Binder design against putative thioredoxin-2

The target is putative thioredoxin-2 from Streptomycetaceae.

Target sequence: MSNTVELTKENFDDIVPGPEGKDFVFIDFWAGWCGPCRQFAPVYEKAAERHPDLVFAKVDTEAQQELASAFGIQSIPTLAIIREGVLVFSQAGALPEPVFEDLIGQARNLDMTEVKRKVAEEQAAEGQA

Starting minibinder: QKFEEREEEFKREADSLPPNPKSAEEFQRLFQEFFAETDDEEEQKEFLRINLEYSLRFPRPFR

Modelled complex:
């Protein structure tokens, strides 16, 4: 049984409930025609099995074009990380297994109090434009 | 070109971006240019660490 979840426009709020839900969600944006996506898929699936406390979602960009557009996806595969309502990582490219495992560890080690403070400061600064 | 020089060049270019959400797409493109040329796994890990640190300068709250 795969430990990954299909993310759609319809279930998005259930999978990514926002900061009050204490979400920590990885998203793999993919398509069936994409060779590098197929190479990354087993790395992503193994990570989901190794980290059952984290949510590993996948978005089929052909079936979920609106969702992909909302994230600004311009190339695939793209990996996004949402933690406590903040998009802390969004980058194109497939990663080797050791590199992806290291990235997961780094995302766990983020100081989310500091992250949220910086987001609040930047939003206040934009309001002054 | 040595990895340390490439890392410093990336940081200089990223530092030139205005620290607001409108720079997020440009930061992503800039990072991709440097990362695509990096095939050593330890160097990839370091670039990704820098990405996480710098992307907080261009935060995009989701929701």
């Amino acid at each position: 049984m795969s430990n990954t979840v299909e993310l759609t426009k319809e279930n998005f709020d259930d999978i990514v409930p926002g900061p009050e839900g204490k979400d920590f969600v990885f998203i793999d944006f993919w398509a069936g025609w994409c060779g590098p996506c197929r190479q990354f898929a087993p790395v992503y699936e193994k990570a989901a099995e190794r980290h059952p406390d984290l949510v590993f979602a996948k978005v089929d960009t052909e079936a979920q074009q609106e969702l992909a557009s909302a994230f600004g996806i311009q190339s695939i595969p793209t990996l996004a990380i949402i933690r406590e309502g903040v998009l802390v990582f969004s980058q194109a490219g497939a990663l080797p297994e050791p590199v992806f495992e290291d990235l997961i560890g780094q995302a766990r080690n983020l100081d989310m109090t500091e992250v949220k403070r910086k987001v609040a400061e930047e939003q206040a600064a934009e309001g002054q434009a | 070109q040595k990895f340390e020089e490439r890392e410093e060049e990336f940081k200089r270019e990223a530092d030139s971006l205005p620290p607001n959400p409108k720079s997020a797409e440009e930061f992503q493109r800039l990072f991709q240019e440097f990362f695509a040329e990096t095939d050593d796994e330890e160097e990839q890990k370091e670039f990704l660490r820098i990405n996480l640190e710098y992307s907080l300068r261009f935060p995009r709250p989701f929701r």

All structures here are computed, so every effect on binding is a prediction rather than a measurement.

The first design changes the binder's E to D at position 41, L to F at 48 and R to Q at 63. Against the starting design, its predicted binding is far inferior. Originally, E41 meets target V99, L48 rests on target F89 and L95, and R63 forms a salt bridge with target D13. The variant cannot be placed reliably, so the cause is unresolved.

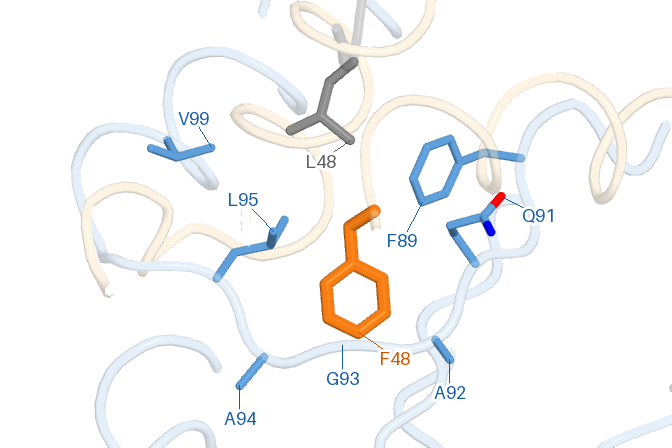
L to F at 48, overlaid on the earlier pose near target F89 and L95, with the old side chain gray, the new orange and target residues blue. In every panel, a dashed line is a polar contact in that particular model; only those that persist from model to model count as bonds in the text.

Substituting R to V at position 49, L to A at 52 and F to L at 62 is predicted to reduce affinity sharply from the incumbent, still the starting design. R49 contacts target Q106, while L52 and F62 occupy hydrophobic patches around target F89 and F71, respectively. Smaller residues may underfill these, but no dependable pose confirms it.

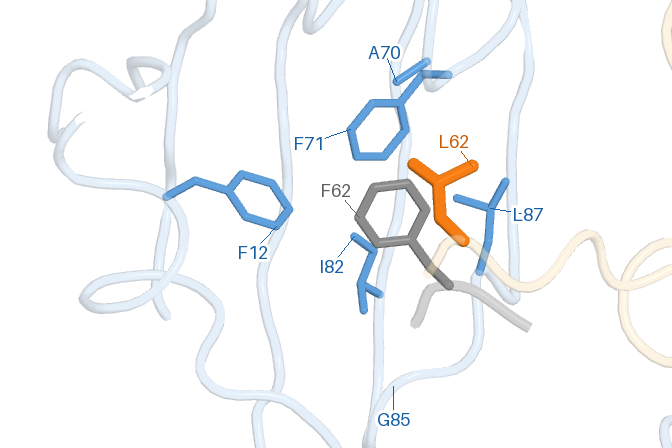
F to L at 62, beside target F12, F71 and I82.

With Q to Y at position 32, L to K at 52 and F to M at 62, the modelled binder seems much weaker. Its placement is uncertain, though lysine would bring a charge to where leucine lies against target V88, F89 and L103.

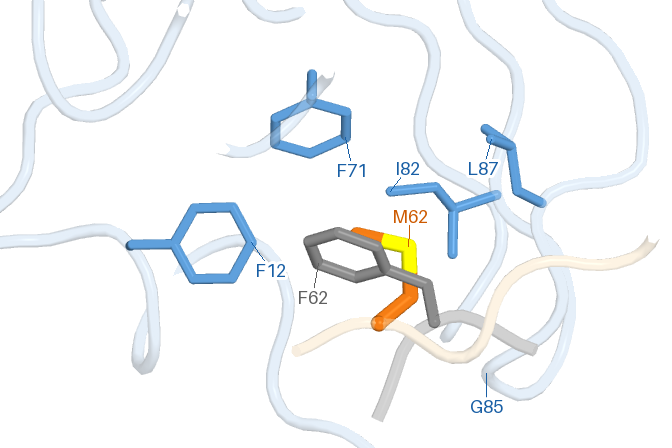
F to M at 62, among target F12, F71 and L87.

Changing P to Y at position 21, Q to I at 32 and F to Q at 62 greatly weakens the predicted interaction. In the incumbent, P21 touches target E126 and F62 nestles among target F12, F71 and I82. Polar glutamine probably suits that cluster poorly, although no trustworthy complex emerges.

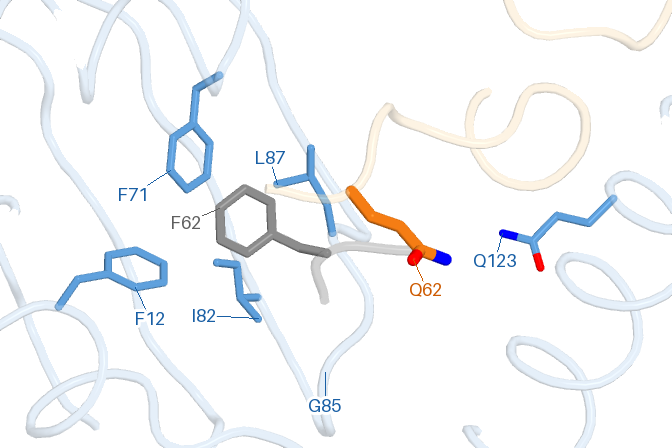
F to Q at 62, with target F12, F71 and I82.

The design with E to K at position 41, Q to W at 44 and F to E at 62 is computed to bind far less well than the incumbent. Binder positions 41 and 44 originally meet target V99. The new geometry is unsettled, but burying a carboxylate at 62 could be costly.

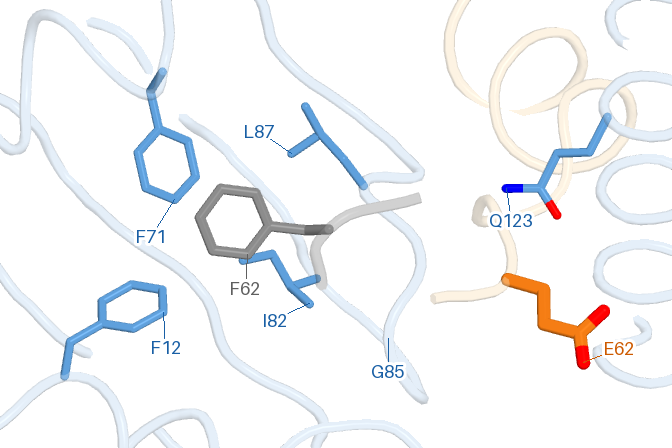
F to E at 62, overlaid on the earlier pose near target F12 and F71.

Together, R to H at position 49, N to Y at 51 and P to R at 61 are predicted to roughly preserve affinity, and the incumbent stays. H49 keeps contact with target Q106 and adds a hydrogen bond. Y51 remains on target F89, trading a hydrogen bond to target Q91 for one to the S90 backbone. Binder position 61 stays peripheral.

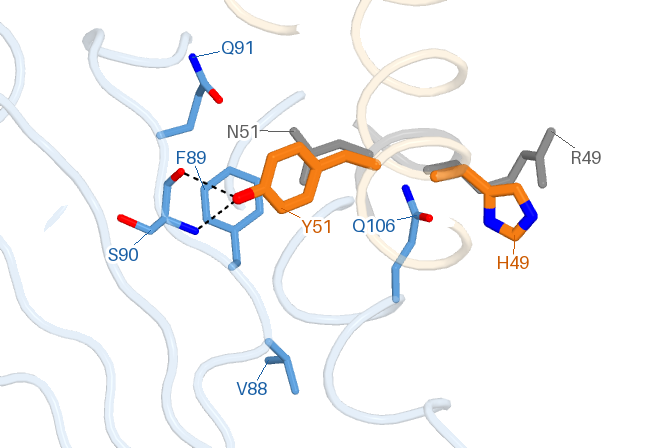
N to Y at 51 and R to H at 49, with target F89, S90 and Q106.

Modelled with E to R at position 25, Q to L at 32 and R to Y at 63, the binder appears far weaker. R25 only grazes the target, L32 gains target A92, and Y63 hydrogen-bonds to the backbone of target V16 and G18. These additions may not repay the lost salt bridge to target D13.

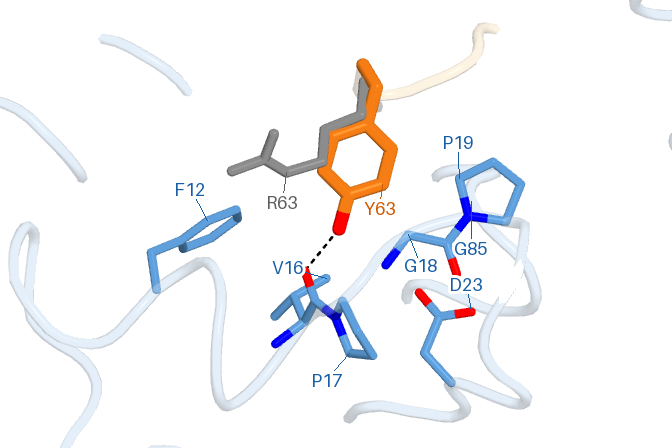
R to Y at 63, beside target V16, G18 and P19.

The combination of Q to L at position 28, L to S at 48 and L to F at 52 greatly weakens the computed interaction. L28 loses hydrogen bonds to target S90 and Q91, and small, polar S48 gives up packing against target F89 and L95. F52 reaches more residues, but binder S55 loses its bond to the target V88 backbone, perhaps because the helix shifts.

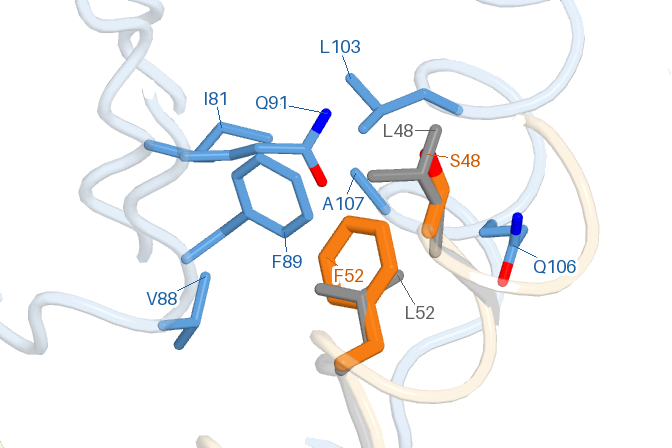
L to F at 52 and L to S at 48, near target F89 and L103.

Set against the incumbent, Q to E at position 28, Q to F at 32 and L to I at 52 give superior predicted binding, and all are carried forward. E28 rests against target Q91 without the former hydrogen bonds, and I52 moves toward target L110. F32 lies on target A92, which glutamine only brushed. Added aromatic packing may help, but its share is not isolated.

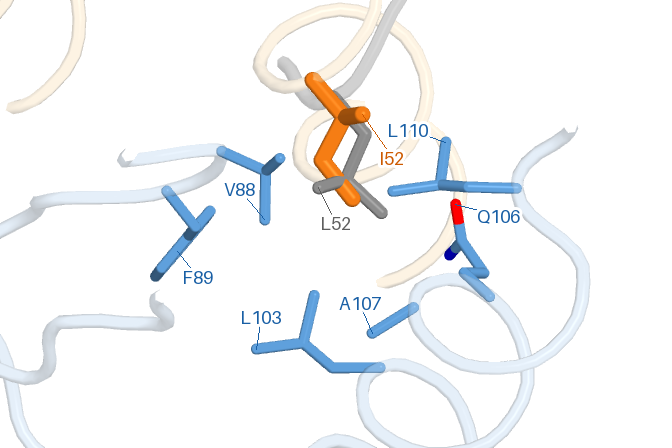
L to I at 52, with target F89, L103 and L110.

On this new incumbent, F to N at position 27, E to R at 28 and R to T at 29 are predicted to cut affinity severely. Of the original residues, only E28 makes substantial contact, with target Q91. Charge reversal or a disturbed binder helix could matter, but there is no reliable pose to judge from.

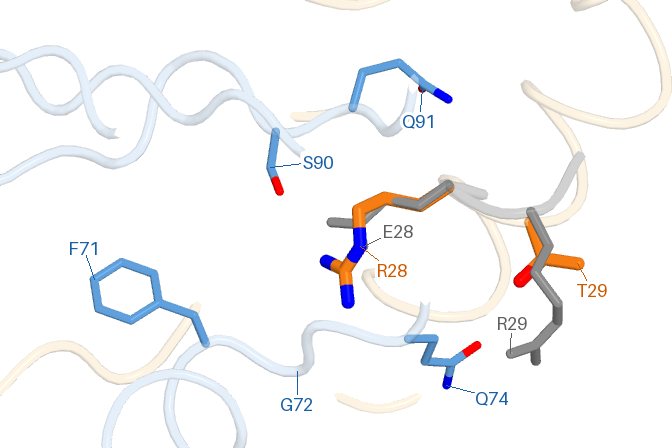
E to R at 28 and R to T at 29, near target S90 and Q91.

With F to A at position 31, N to Q at 51 and L to P at 56, the modelled binder seems much weaker. A31 largely withdraws from target Q91, while Q51 stays against target F89 and hydrogen-bonds to Q91. P56 abandons target V115 and, lacking a backbone hydrogen-bond donor, may distort the binder's third helix.

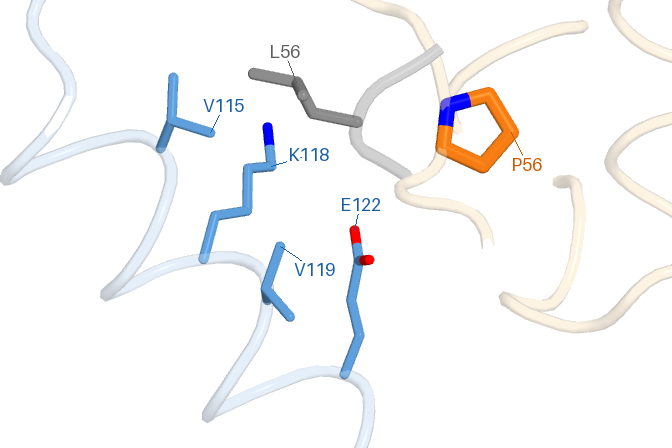
L to P at 56, near target V115 and E122.

Introducing E to L at position 25, Q to M at 44 and Y to L at 54 strengthens the predicted interaction, making this the incumbent. M44 keeps target V99 and adds P96, a nonpolar surface that plausibly suits methionine. L25 is marginal and L54 has no persistent target contact, though either could contribute indirectly.

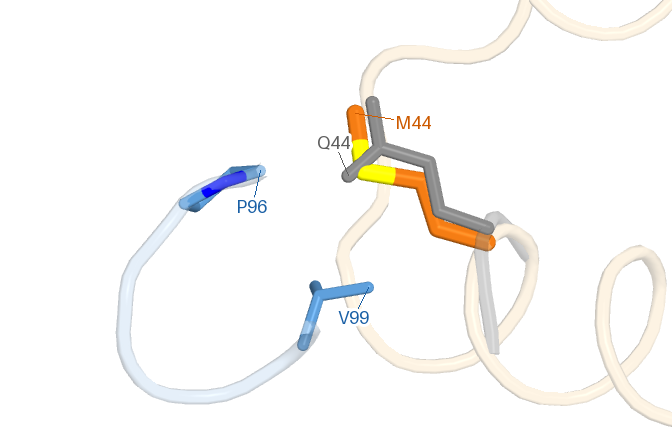
Q to M at 44, beside target P96 and V99.

The design with E to Q at position 28, F to Q at 32 and R to K at 57 has inferior computed binding to the incumbent. Q32 hydrogen-bonds to target Q91 and the A92 backbone, and K57 meets target E122. However, Q28 loosens from target S90 and Q91, and binder P59 leaves target V119 and E122. The new polar contacts apparently do not compensate.

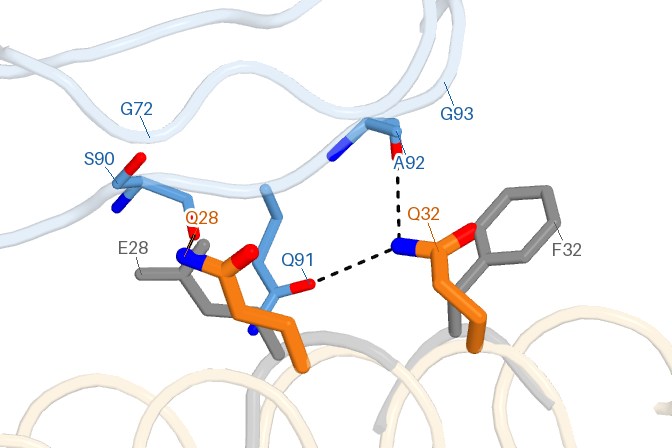
F to Q at 32 and E to Q at 28, with target S90, Q91 and A92.

Substituting F to A at position 31, F to Y at 34 and E to L at 41 is predicted to enhance affinity, and this design becomes the incumbent. Where glutamate met only target V99, L41 also covers P96 and P98, a likely better match for a hydrophobic residue. A31 gives up packing on target Q91, which binder F35 now reaches. Y34 stays outside the interface.

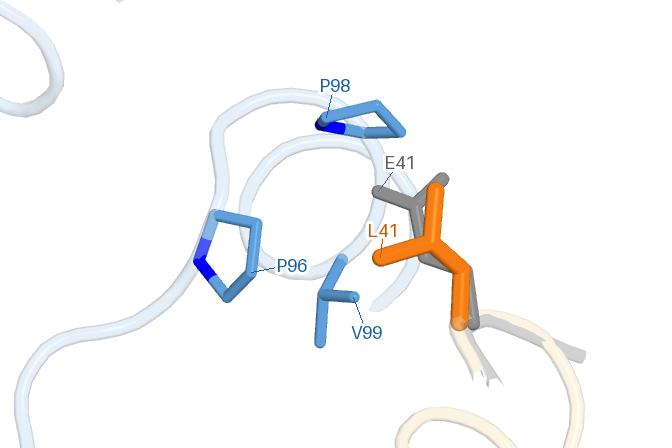
E to L at 41, beside target P96, P98 and V99.

Modelled with S to G at position 23, F to A at 32 and N to Q at 51, the binder seems about as strong, so the incumbent stands. G23 makes no lasting target contact, and A32 sheds packing along target Q91 to G93. Q51 adds packing on target Q91, so either it compensates or the ring at 32 is dispensable here.

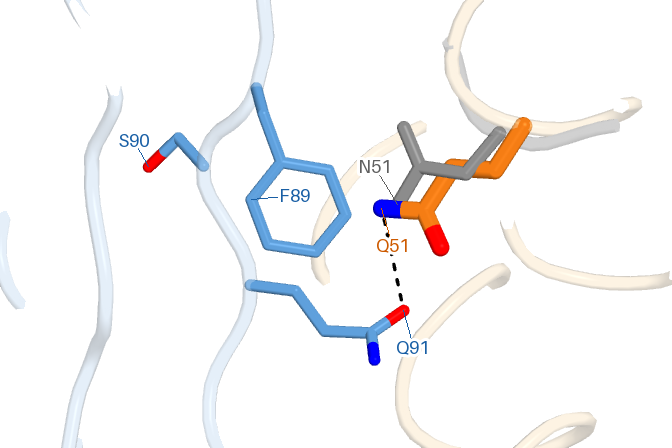
N to Q at 51, with target F89, S90 and Q91.

Changing A to L at position 31, F to I at 35 and P to G at 59 greatly weakens the predicted interaction. L31 gains target Q91, but I35 loses target L95, and G59 no longer holds target V119 and E122. Glycine may also make the binder's terminal loop too flexible.

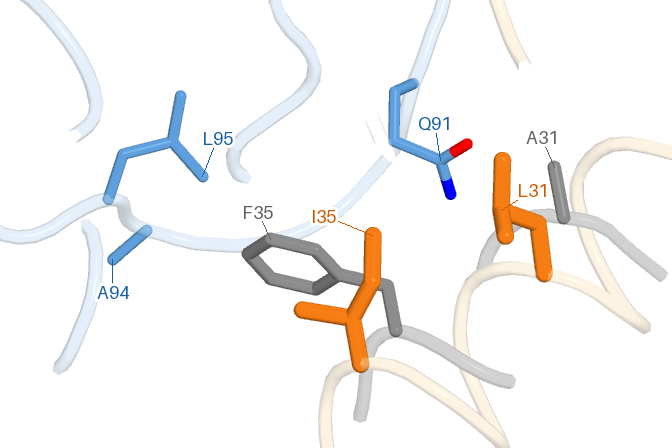
F to I at 35 and A to L at 31, near target Q91 and L95.

The best design overall is the incumbent carrying L25, E28, A31, F32, Y34, L41, M44, I52 and L54. Its interface is confidently modelled, and it is predicted to bind far better than the start.

Final sequence: QKFEEREEEFKREADSLPPNPKSALEFERLAFEYFAETDDLEEMKEFLRINIELSLRFPRPFR

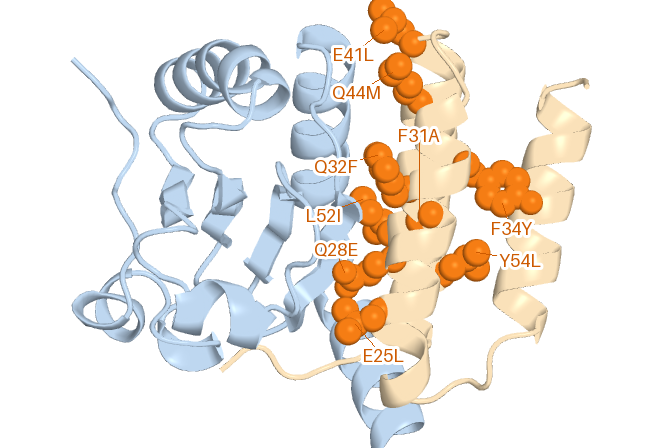
The final complex, with the target pale blue, the binder pale orange and side chains that differ from the start as orange spheres.

The predictions favor a hydrophobic face on the binder's third helix: L41 and M44 over target P96 and V99, L48 and I52 around target F89 and L103, and L56 on target V115. Alongside it, binder N51 and S55 hydrogen-bond to target Q91 and the V88 backbone, although position 51 tolerates other polar residues. On the second helix, they favor E28 at target S90 and aromatic F35 reaching target L95, with less need for a ring at 31 or 32. In the terminal loop, they favor rigid P59, aromatic F62 among target F12, F71 and I82, and positive R63 opposite target D13.

Because substitutions come in groups, each preference is an inference. Every design replacing binder F62 or R63 is predicted to be far weaker, so both are best kept. The predictions also argue against polar or charged residues at binder positions 48 and 52, proline at 56 and glycine at 59.